Side-chain replacements in a minibinder designed against phosphopantetheine adenylyltransferase

The target was phosphopantetheine adenylyltransferase from Elusimicrobiota.

Target sequence: MLTPAVYAGSFDPVTNGHMDIIRRARDVFGAVIVLVMPNACKRPLFTAQERVELLRQALQGEENVRVEATEGLLTDYLKKNGLKVLVRGLRGEGDLEHELVNAFYNKQFYASAETVFLPGRPEYAFLSSSAVREAFSYGADVSALVPPGVAEALQRKKRF

Starting binder sequence: MAYTDEERYEDLKRLLERIMERKGVDGPEDIFDAFDDADQLEDLLDHMMDGGIITEDDVEEALR

In silico complex, binder last:
């Protein structure tokens, strides 16, 4: 039985940069769980259920990839499910400092946890959920930056 | 008078330290030294919350 790596994040929304990391993590580790975390922002663009569904649509037909959500601490999820490997994508130097803090505390909360970093592809260096949300708020066409289902979901929000 | 950026930095640093102390994690003292101003510490707090390190309840309890 495969012991998957966990790729955790808010994914509000998922971007093509996230999709690249998901597929590469699946290929490196054999299986991956994409774990939708609660969004600390009081006003997320999509609900947790919407984010899960958008990810599942984008990953339809992909082998050895699952999408789940959790309400609590990341390490509690890992312990409950006997999981140890966290994967994160890195886009630039500033990301590393934040990720090292998170990796330190995850290890303090769960000594078996290990964080592995995959460098993002250069074409995604400036692509993030927040960049997509910002561009969308200005009326920009973001369809090239996100999976098709996400682009459609964003258009529905624009009409209302 | 305006709440200075340096004062905001120190308050955020103390908040983060208190949150982690309450969760049973001491040190290292220099873990936040890579973050040079209040905006960077705010980004860190958001990143820790998005990553499931800190909950909203953790923040509320530390502010009591």
């Amino acid at each position: 039985m495969l012991t998957p790596a966990v790729y955790a994040g808010s994914f509000d929304p998922v971007t093509n940069g996230h999709m690249d990391i998901i597929r590469r993590a699946r290929d490196v580790f054999g299986a991956v769980i994409v774990l939708v975390m609660p969004n600390a922002c009081k006003r997320p663009l999509f609900t947790a259920q919407e984010r899960v569904e958008l990810l599942r649509q984008a990953l339809q037909g992909e082998e050895n990839v699952r999408v789940e959500a959790t309400e609590g601490l990341l390490t509690d999820y890992l312990k409950k499910n006997g999981l140890k490997v966290l994967v994160r994508g890195l886009r630039g130097e500033g990301d590393l400092e934040h990720e090292l803090v998170n990796a330190f505390y995850n290890k303090q909360f769960y000594a078996s946890a290990e964080t592995v970093f995959l460098p993002g592809r250069p074409e995604y260096a400036f692509l993030s959920s927040s960049a997509v949300r910002e561009a969308f708020s200005y009326g920009a066409d973001v369809s090239a930056l996100v999976p098709p289902g996400v682009a459609e979901a964003l258009q529905r929000k624009k009409r209302f | 008078m305006a709440y200075t950026d340096e004062e905001r930095y120190e308050d955020l640093k103390r908040l983060l330290e208190r949150i982690m102390e309450r969760k049973g994690v001491d040190g290292p003292e220099d873990i936040f030294d890579a973050f040079d101003d209040a905006d960077q510490l705010e980004d860190l707090l958001d990143h820790m919350m998005d990553g499931g390190i800190i909950t909203e309840d953790d923040v509320e309890e530390a502010l009591r």

All structures and effects on binding described here came from computation rather than measurement.

The F35L form of the binder was predicted to grip the target far less tightly than the starting design, the first incumbent. Phe35, in a binder loop, had rested against Glu97, His98 and Val101 of a target helix. The mutant could not be placed reliably, suggesting that leucine, though hydrophobic, was a poor substitute for the broad, flat ring.

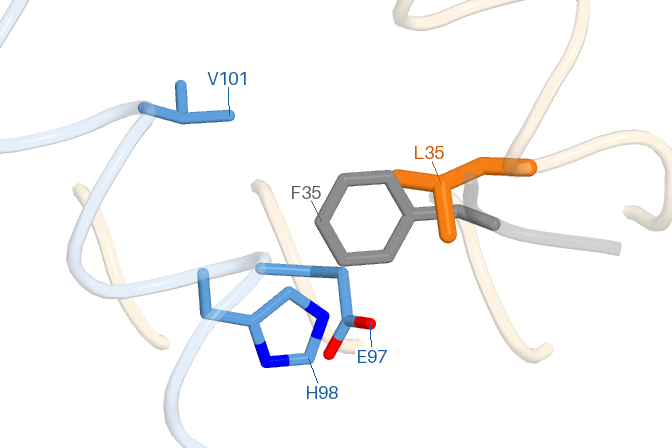
F35L with target Glu97, His98 and Val101, the old side chain in gray, the new in orange and target residues in blue. Throughout, dashed lines are the polar contacts of just the one model drawn; only those that persist from model to model count as bonds in the text.

When introduced together, F35Y and I53A severely impaired predicted binding. The first added a hydroxyl to the ring, while the second shortened a loop side chain that had touched target Asn102, Tyr105, Asn106 and Phe109. No dependable binding arrangement emerged, and either replacement could have been responsible.

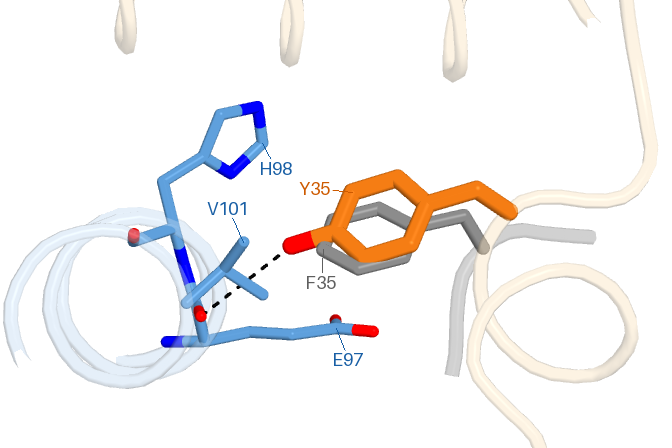
F35Y beside target Glu97, His98 and Val101.

With P28M and M48Q, computed binding came out far weaker than for the incumbent. Binder Pro28 had lain against target Phe104, and Met48, in the binder's second helix, against target Val101 and Tyr105. The mutant's position was again uncertain. Loosening the loop or putting a polar amide on a hydrophobic surface might each have been costly.

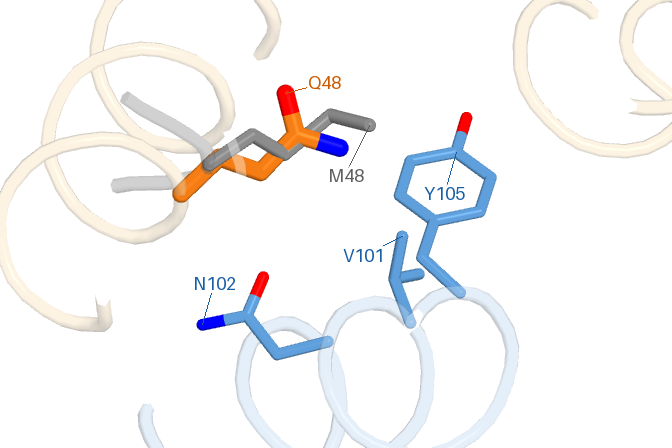
M48Q near target Val101, Asn102 and Tyr105.

The M20G/P28V mutant was predicted to hold the target less tightly. Met20, in the binder's first helix, had packed against target Tyr105, which glycine scarcely reached. Val28 left target Phe104 and only grazed Tyr105, and binder Ile53 lost target Phe109. Thinner coverage of these aromatic rings was a plausible cause.

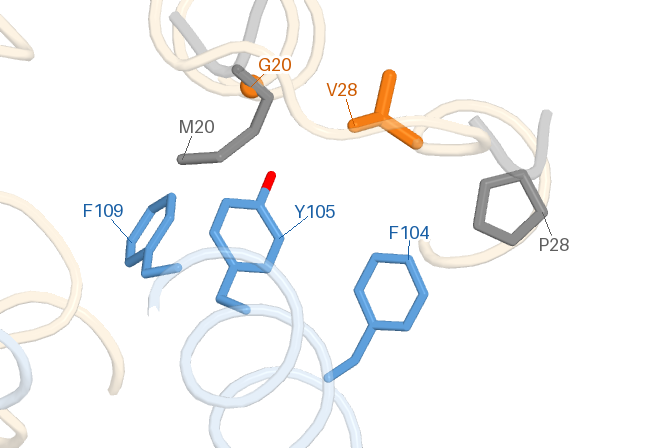
M20G and P28V with target Phe104, Tyr105 and Phe109.

Introducing I31F and F32Y into the binder loop impaired modelled binding. Phe31 retained the isoleucine's contacts with target Val101, Phe104 and Tyr105, and Tyr32 hydrogen-bonded to Tyr105, which Phe32 had only brushed. Binder Ala34, however, parted from target Glu97. The added bulk may have displaced the loop, at a cost the new bond did not repay.

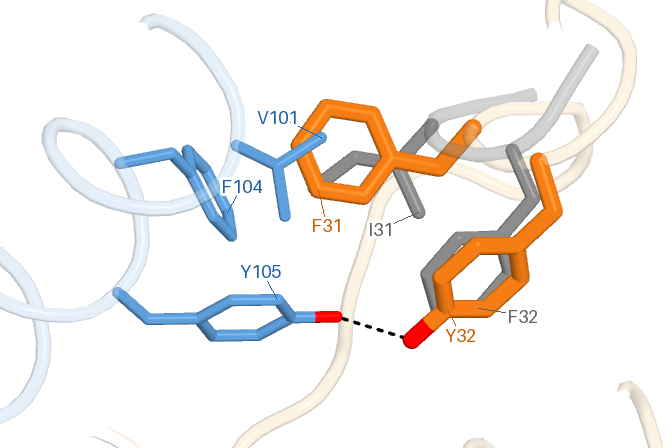
I31F and F32Y with target Val101, Phe104 and Tyr105.

With D43S and I53V, predicted binding came out stronger, and this mutant became the incumbent. In the binder's second helix, Ser43 formed a hydrogen bond to target His98, which the aspartate had hardly contacted. Val53 kept target Asn102 and Tyr105 but gave up Asn106 and Phe109, while binder Asp50 gained a hydrogen bond to the backbone of target Ser10. Removing a negative charge near this acidic stretch of the target may have helped, although neither replacement was tested alone.

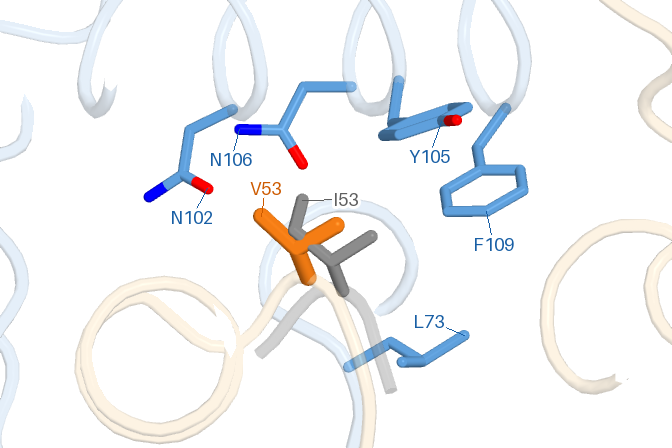
I53V among target Leu73, Asn102, Tyr105, Asn106 and Phe109.

The H47R form was computed to grip less tightly than the new incumbent. His47, in the binder's second helix, had hydrogen-bonded to target Glu99 and Asn102. Arginine stayed against target His98 and formed salt bridges with Asp95 and Glu99, but lost Asn102 and approached the positive Arg91. Binder Met48 and Val53 also lost target Val101 and Tyr105, respectively. The compact histidine's fit apparently mattered more than charge pairing.

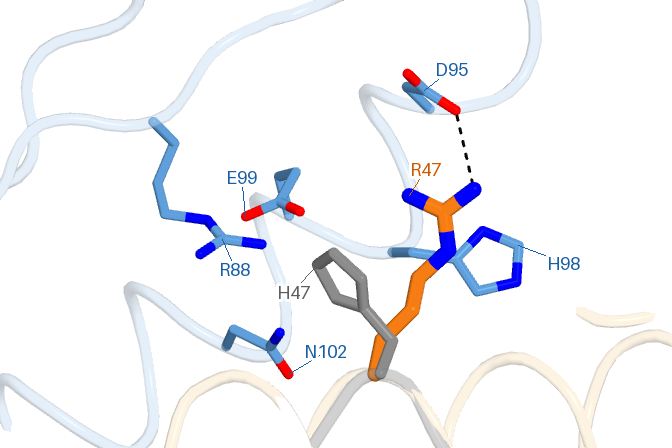
H47R with target Arg88, Asp95, His98, Glu99 and Asn102.

On its own, M48S impaired predicted binding. Serine traded the methionine's packing on target Val101 and Tyr105 for a hydrogen bond to Asn102, and the backbone of binder His47 lost its bond to that asparagine. Like the earlier glutamine mutant, this suggested that the site favored a hydrophobic side chain.

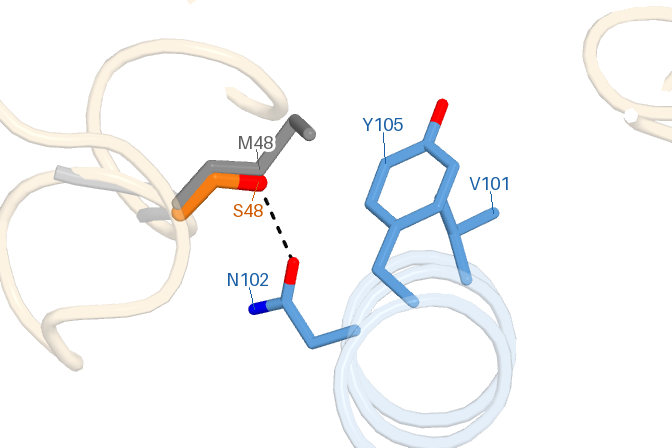
M48S near target Val101, Asn102 and Tyr105.

With G27V and E56R, modelled binding came out stronger, and both replacements were carried forward. Glu56, in the binder's third helix, had made no lasting contact, whereas arginine hydrogen-bonded to the backbone of target Ala40 and lay along Lys42 despite their like charges. Val27, like the glycine before it, only skimmed the target, but the backbone of neighboring Asp26 gained a hydrogen bond to target Tyr105. Binder Asp50 lost its bond to the target Ser10 backbone, and binder Val53 its contact with Tyr105. Either a longer reach at position 56 or a reshaped loop could have supplied the gain.

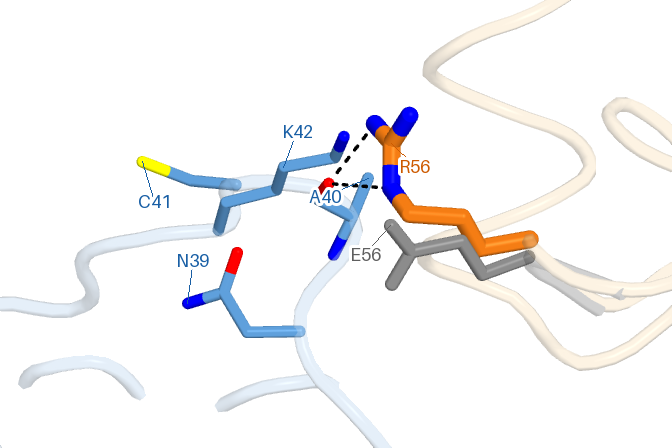
E56R beside target Asn39, Ala40, Cys41 and Lys42.

The P28A/D46S mutant was predicted to bind less tightly. Binder position 46 had no stable target contact in either form. Ala28 exchanged packing on target Phe104 for a backbone hydrogen bond to Tyr105. Binder Ile31 shifted from Phe104 to target Val101, and binder Val25 and Ala34 lost target Gln108 and Glu97, respectively. Proline's rigid ring may have held this loop in register, though a role for D46S was not excluded.

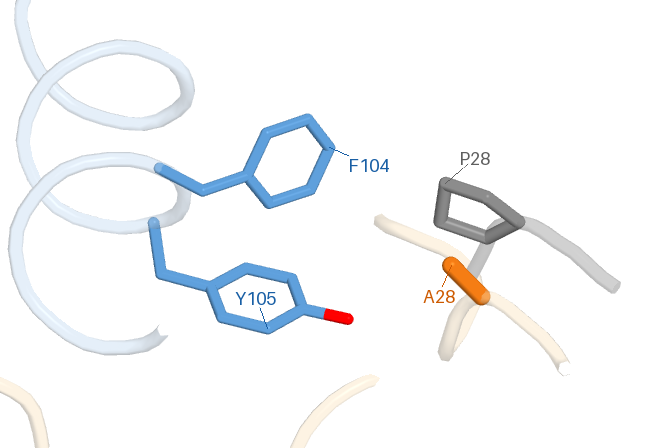
P28A with target Phe104 and Tyr105.

When introduced into the binder loop, V25A improved predicted binding and was retained. Alanine kept the valine's contacts with target Tyr105 and Phe109 but not Gln108. Binder Asp26 now packed against Gln108 and bonded to it through its own backbone, and binder Met20 reached Phe109. The smaller side chain probably let its neighbors settle closer to the target helix.

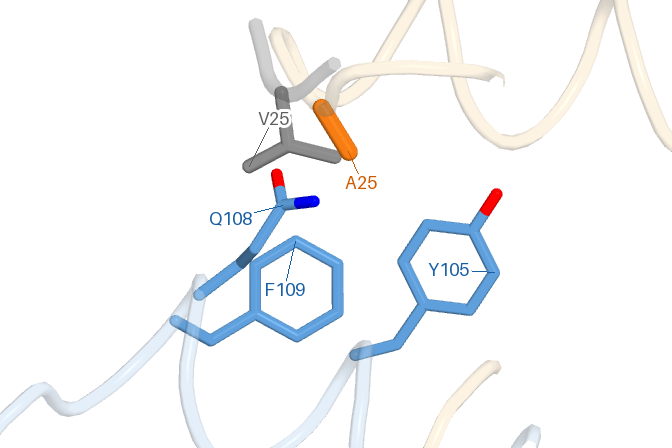
V25A against target Tyr105, Gln108 and Phe109.

With M20T, computed binding came out far weaker than for the incumbent. Threonine touched and hydrogen-bonded to target Tyr105 but lost Phe109. Binder Val27 and Ile31 gained packing on target Tyr105 and Val101, respectively, yet binder Ala25 and Asp26 lost their hold on Tyr105, and Asp26 its packing on target Gln108. A short, polar, branched residue seemed ill suited to this helical position facing aromatic rings.

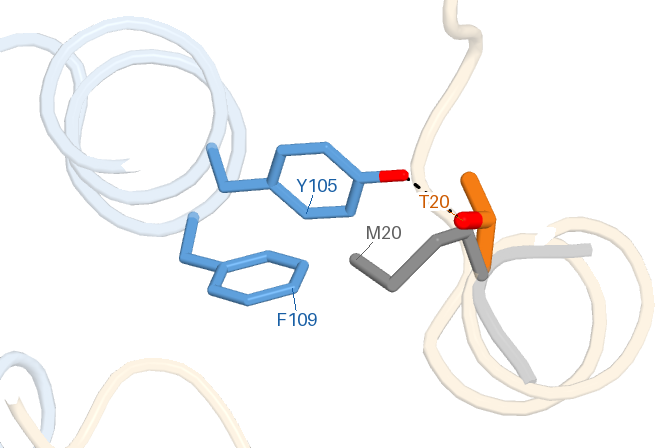
M20T beside target Tyr105 and Phe109.

The M20L form was predicted to grip about as tightly as the incumbent, which stayed in place. Leucine packed on target Tyr105 without reaching Phe109, and binder Met48 and Val53 slipped off Tyr105. Set beside glycine and threonine, this suggested that a sizeable hydrophobic side chain mattered more at position 20 than the Phe109 contact itself.

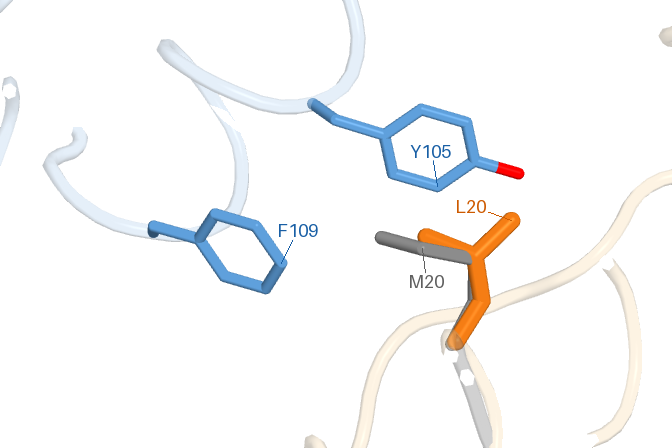
M20L beside target Tyr105 and Phe109.

Introduced as a pair, D26L and F35L greatly impaired modelled binding. Leu26 kept the backbone bond to target Tyr105 but lost Gln108. Leu35 only grazed target Glu97 and His98 and left Val101. Binder Ile31 moved from target Phe104 to Val101, while binder Ala34 lost Glu97 and Ser43 its bond to His98. F35L had been very damaging alone in the starting design and may have sufficed here, leaving the effect of D26L unresolved.

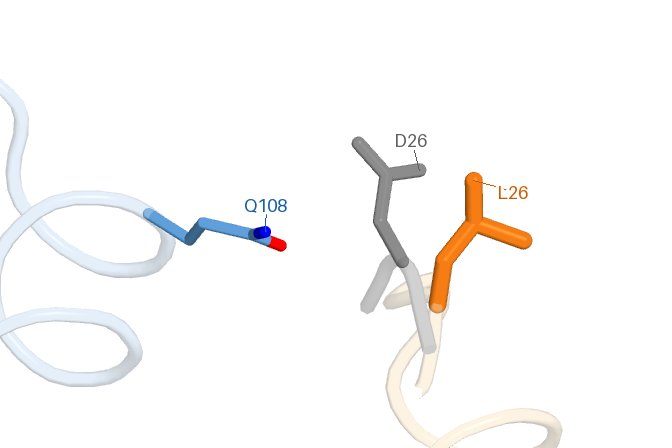
D26L next to target Gln108.

With K23Y, predicted binding came out about equal to the incumbent's, and the replacement was not kept. In the binder's first helix, tyrosine preserved the lysine's contact with target Phe109 and added Leu73. Binder Ala25 lost Phe109 and Asp26 its packing on target Gln108, so the changes may have cancelled out.

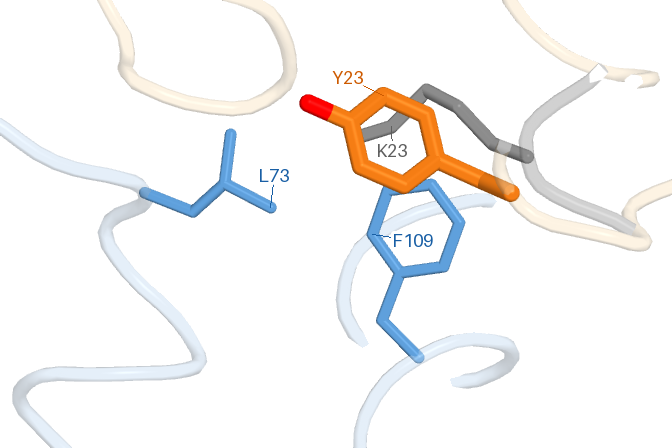
K23Y with target Leu73 and Phe109.

The D5Q/M20L mutant was predicted to hold the target roughly as tightly as the incumbent and was not adopted. Position 5, in the binder's first helix, made no persistent target contact before or after. Leu20 again kept target Tyr105 without Phe109, binder Met48 and Val53 again lost Tyr105, and binder Arg56 no longer lay along target Lys42. The resemblance to M20L alone implied that D5Q mattered little.

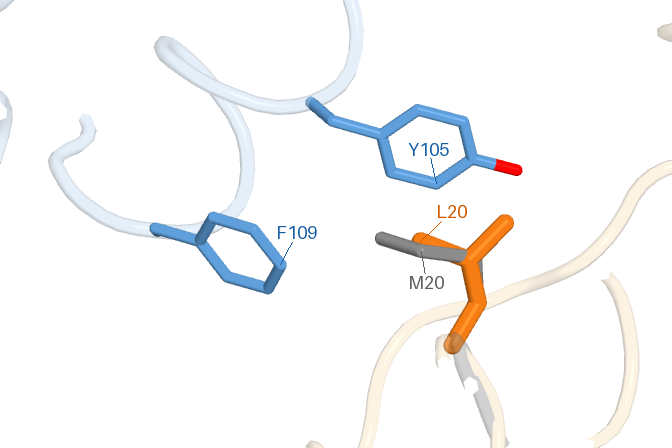
M20L in the double mutant, with target Tyr105 and Phe109.

The best design overall carried V25A, G27V, D43S, I53V and E56R. It was predicted to bind far more strongly than the starting design, with a confidently modelled interface.

Final binder sequence: MAYTDEERYEDLKRLLERIMERKGADVPEDIFDAFDDADQLESLLDHMMDGGVITRDDVEEALR

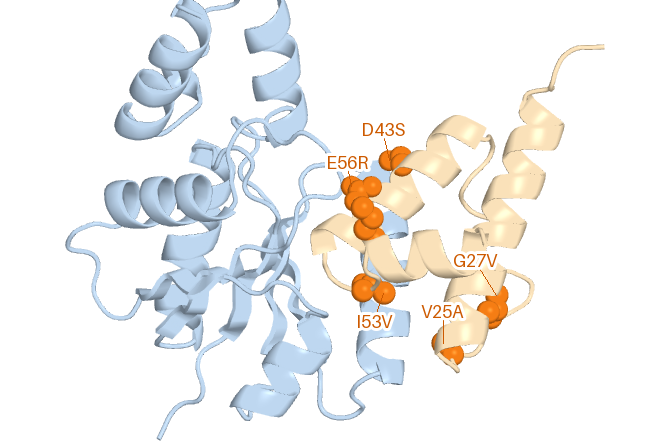
The final complex, with the target in pale blue, the binder in pale orange and side chains differing from the start as orange spheres.

Overall, the predictions favored close, largely hydrophobic coverage of the target helix from Glu97 to Phe109. In the binder, this meant phenylalanine at 35 against target Glu97, His98 and Val101, methionine at 48 against Val101 and Tyr105, and methionine or leucine at 20 against Tyr105. A small alanine at 25 was preferred to valine, and histidine at 47, bonded to target Glu99 and Asn102, was preferred to arginine. Support for the binder's Pro28 and Ile31 near target Phe104, Ser43 at target His98 and Arg56 at the target Ala40 backbone, as well as its Val27 and Val53, came only from paired replacements. The predictions disfavored leucine at binder position 35 and short polar residues at 20 or 48, and new hydrogen bonds or salt bridges generally did not compensate when existing packing was disturbed.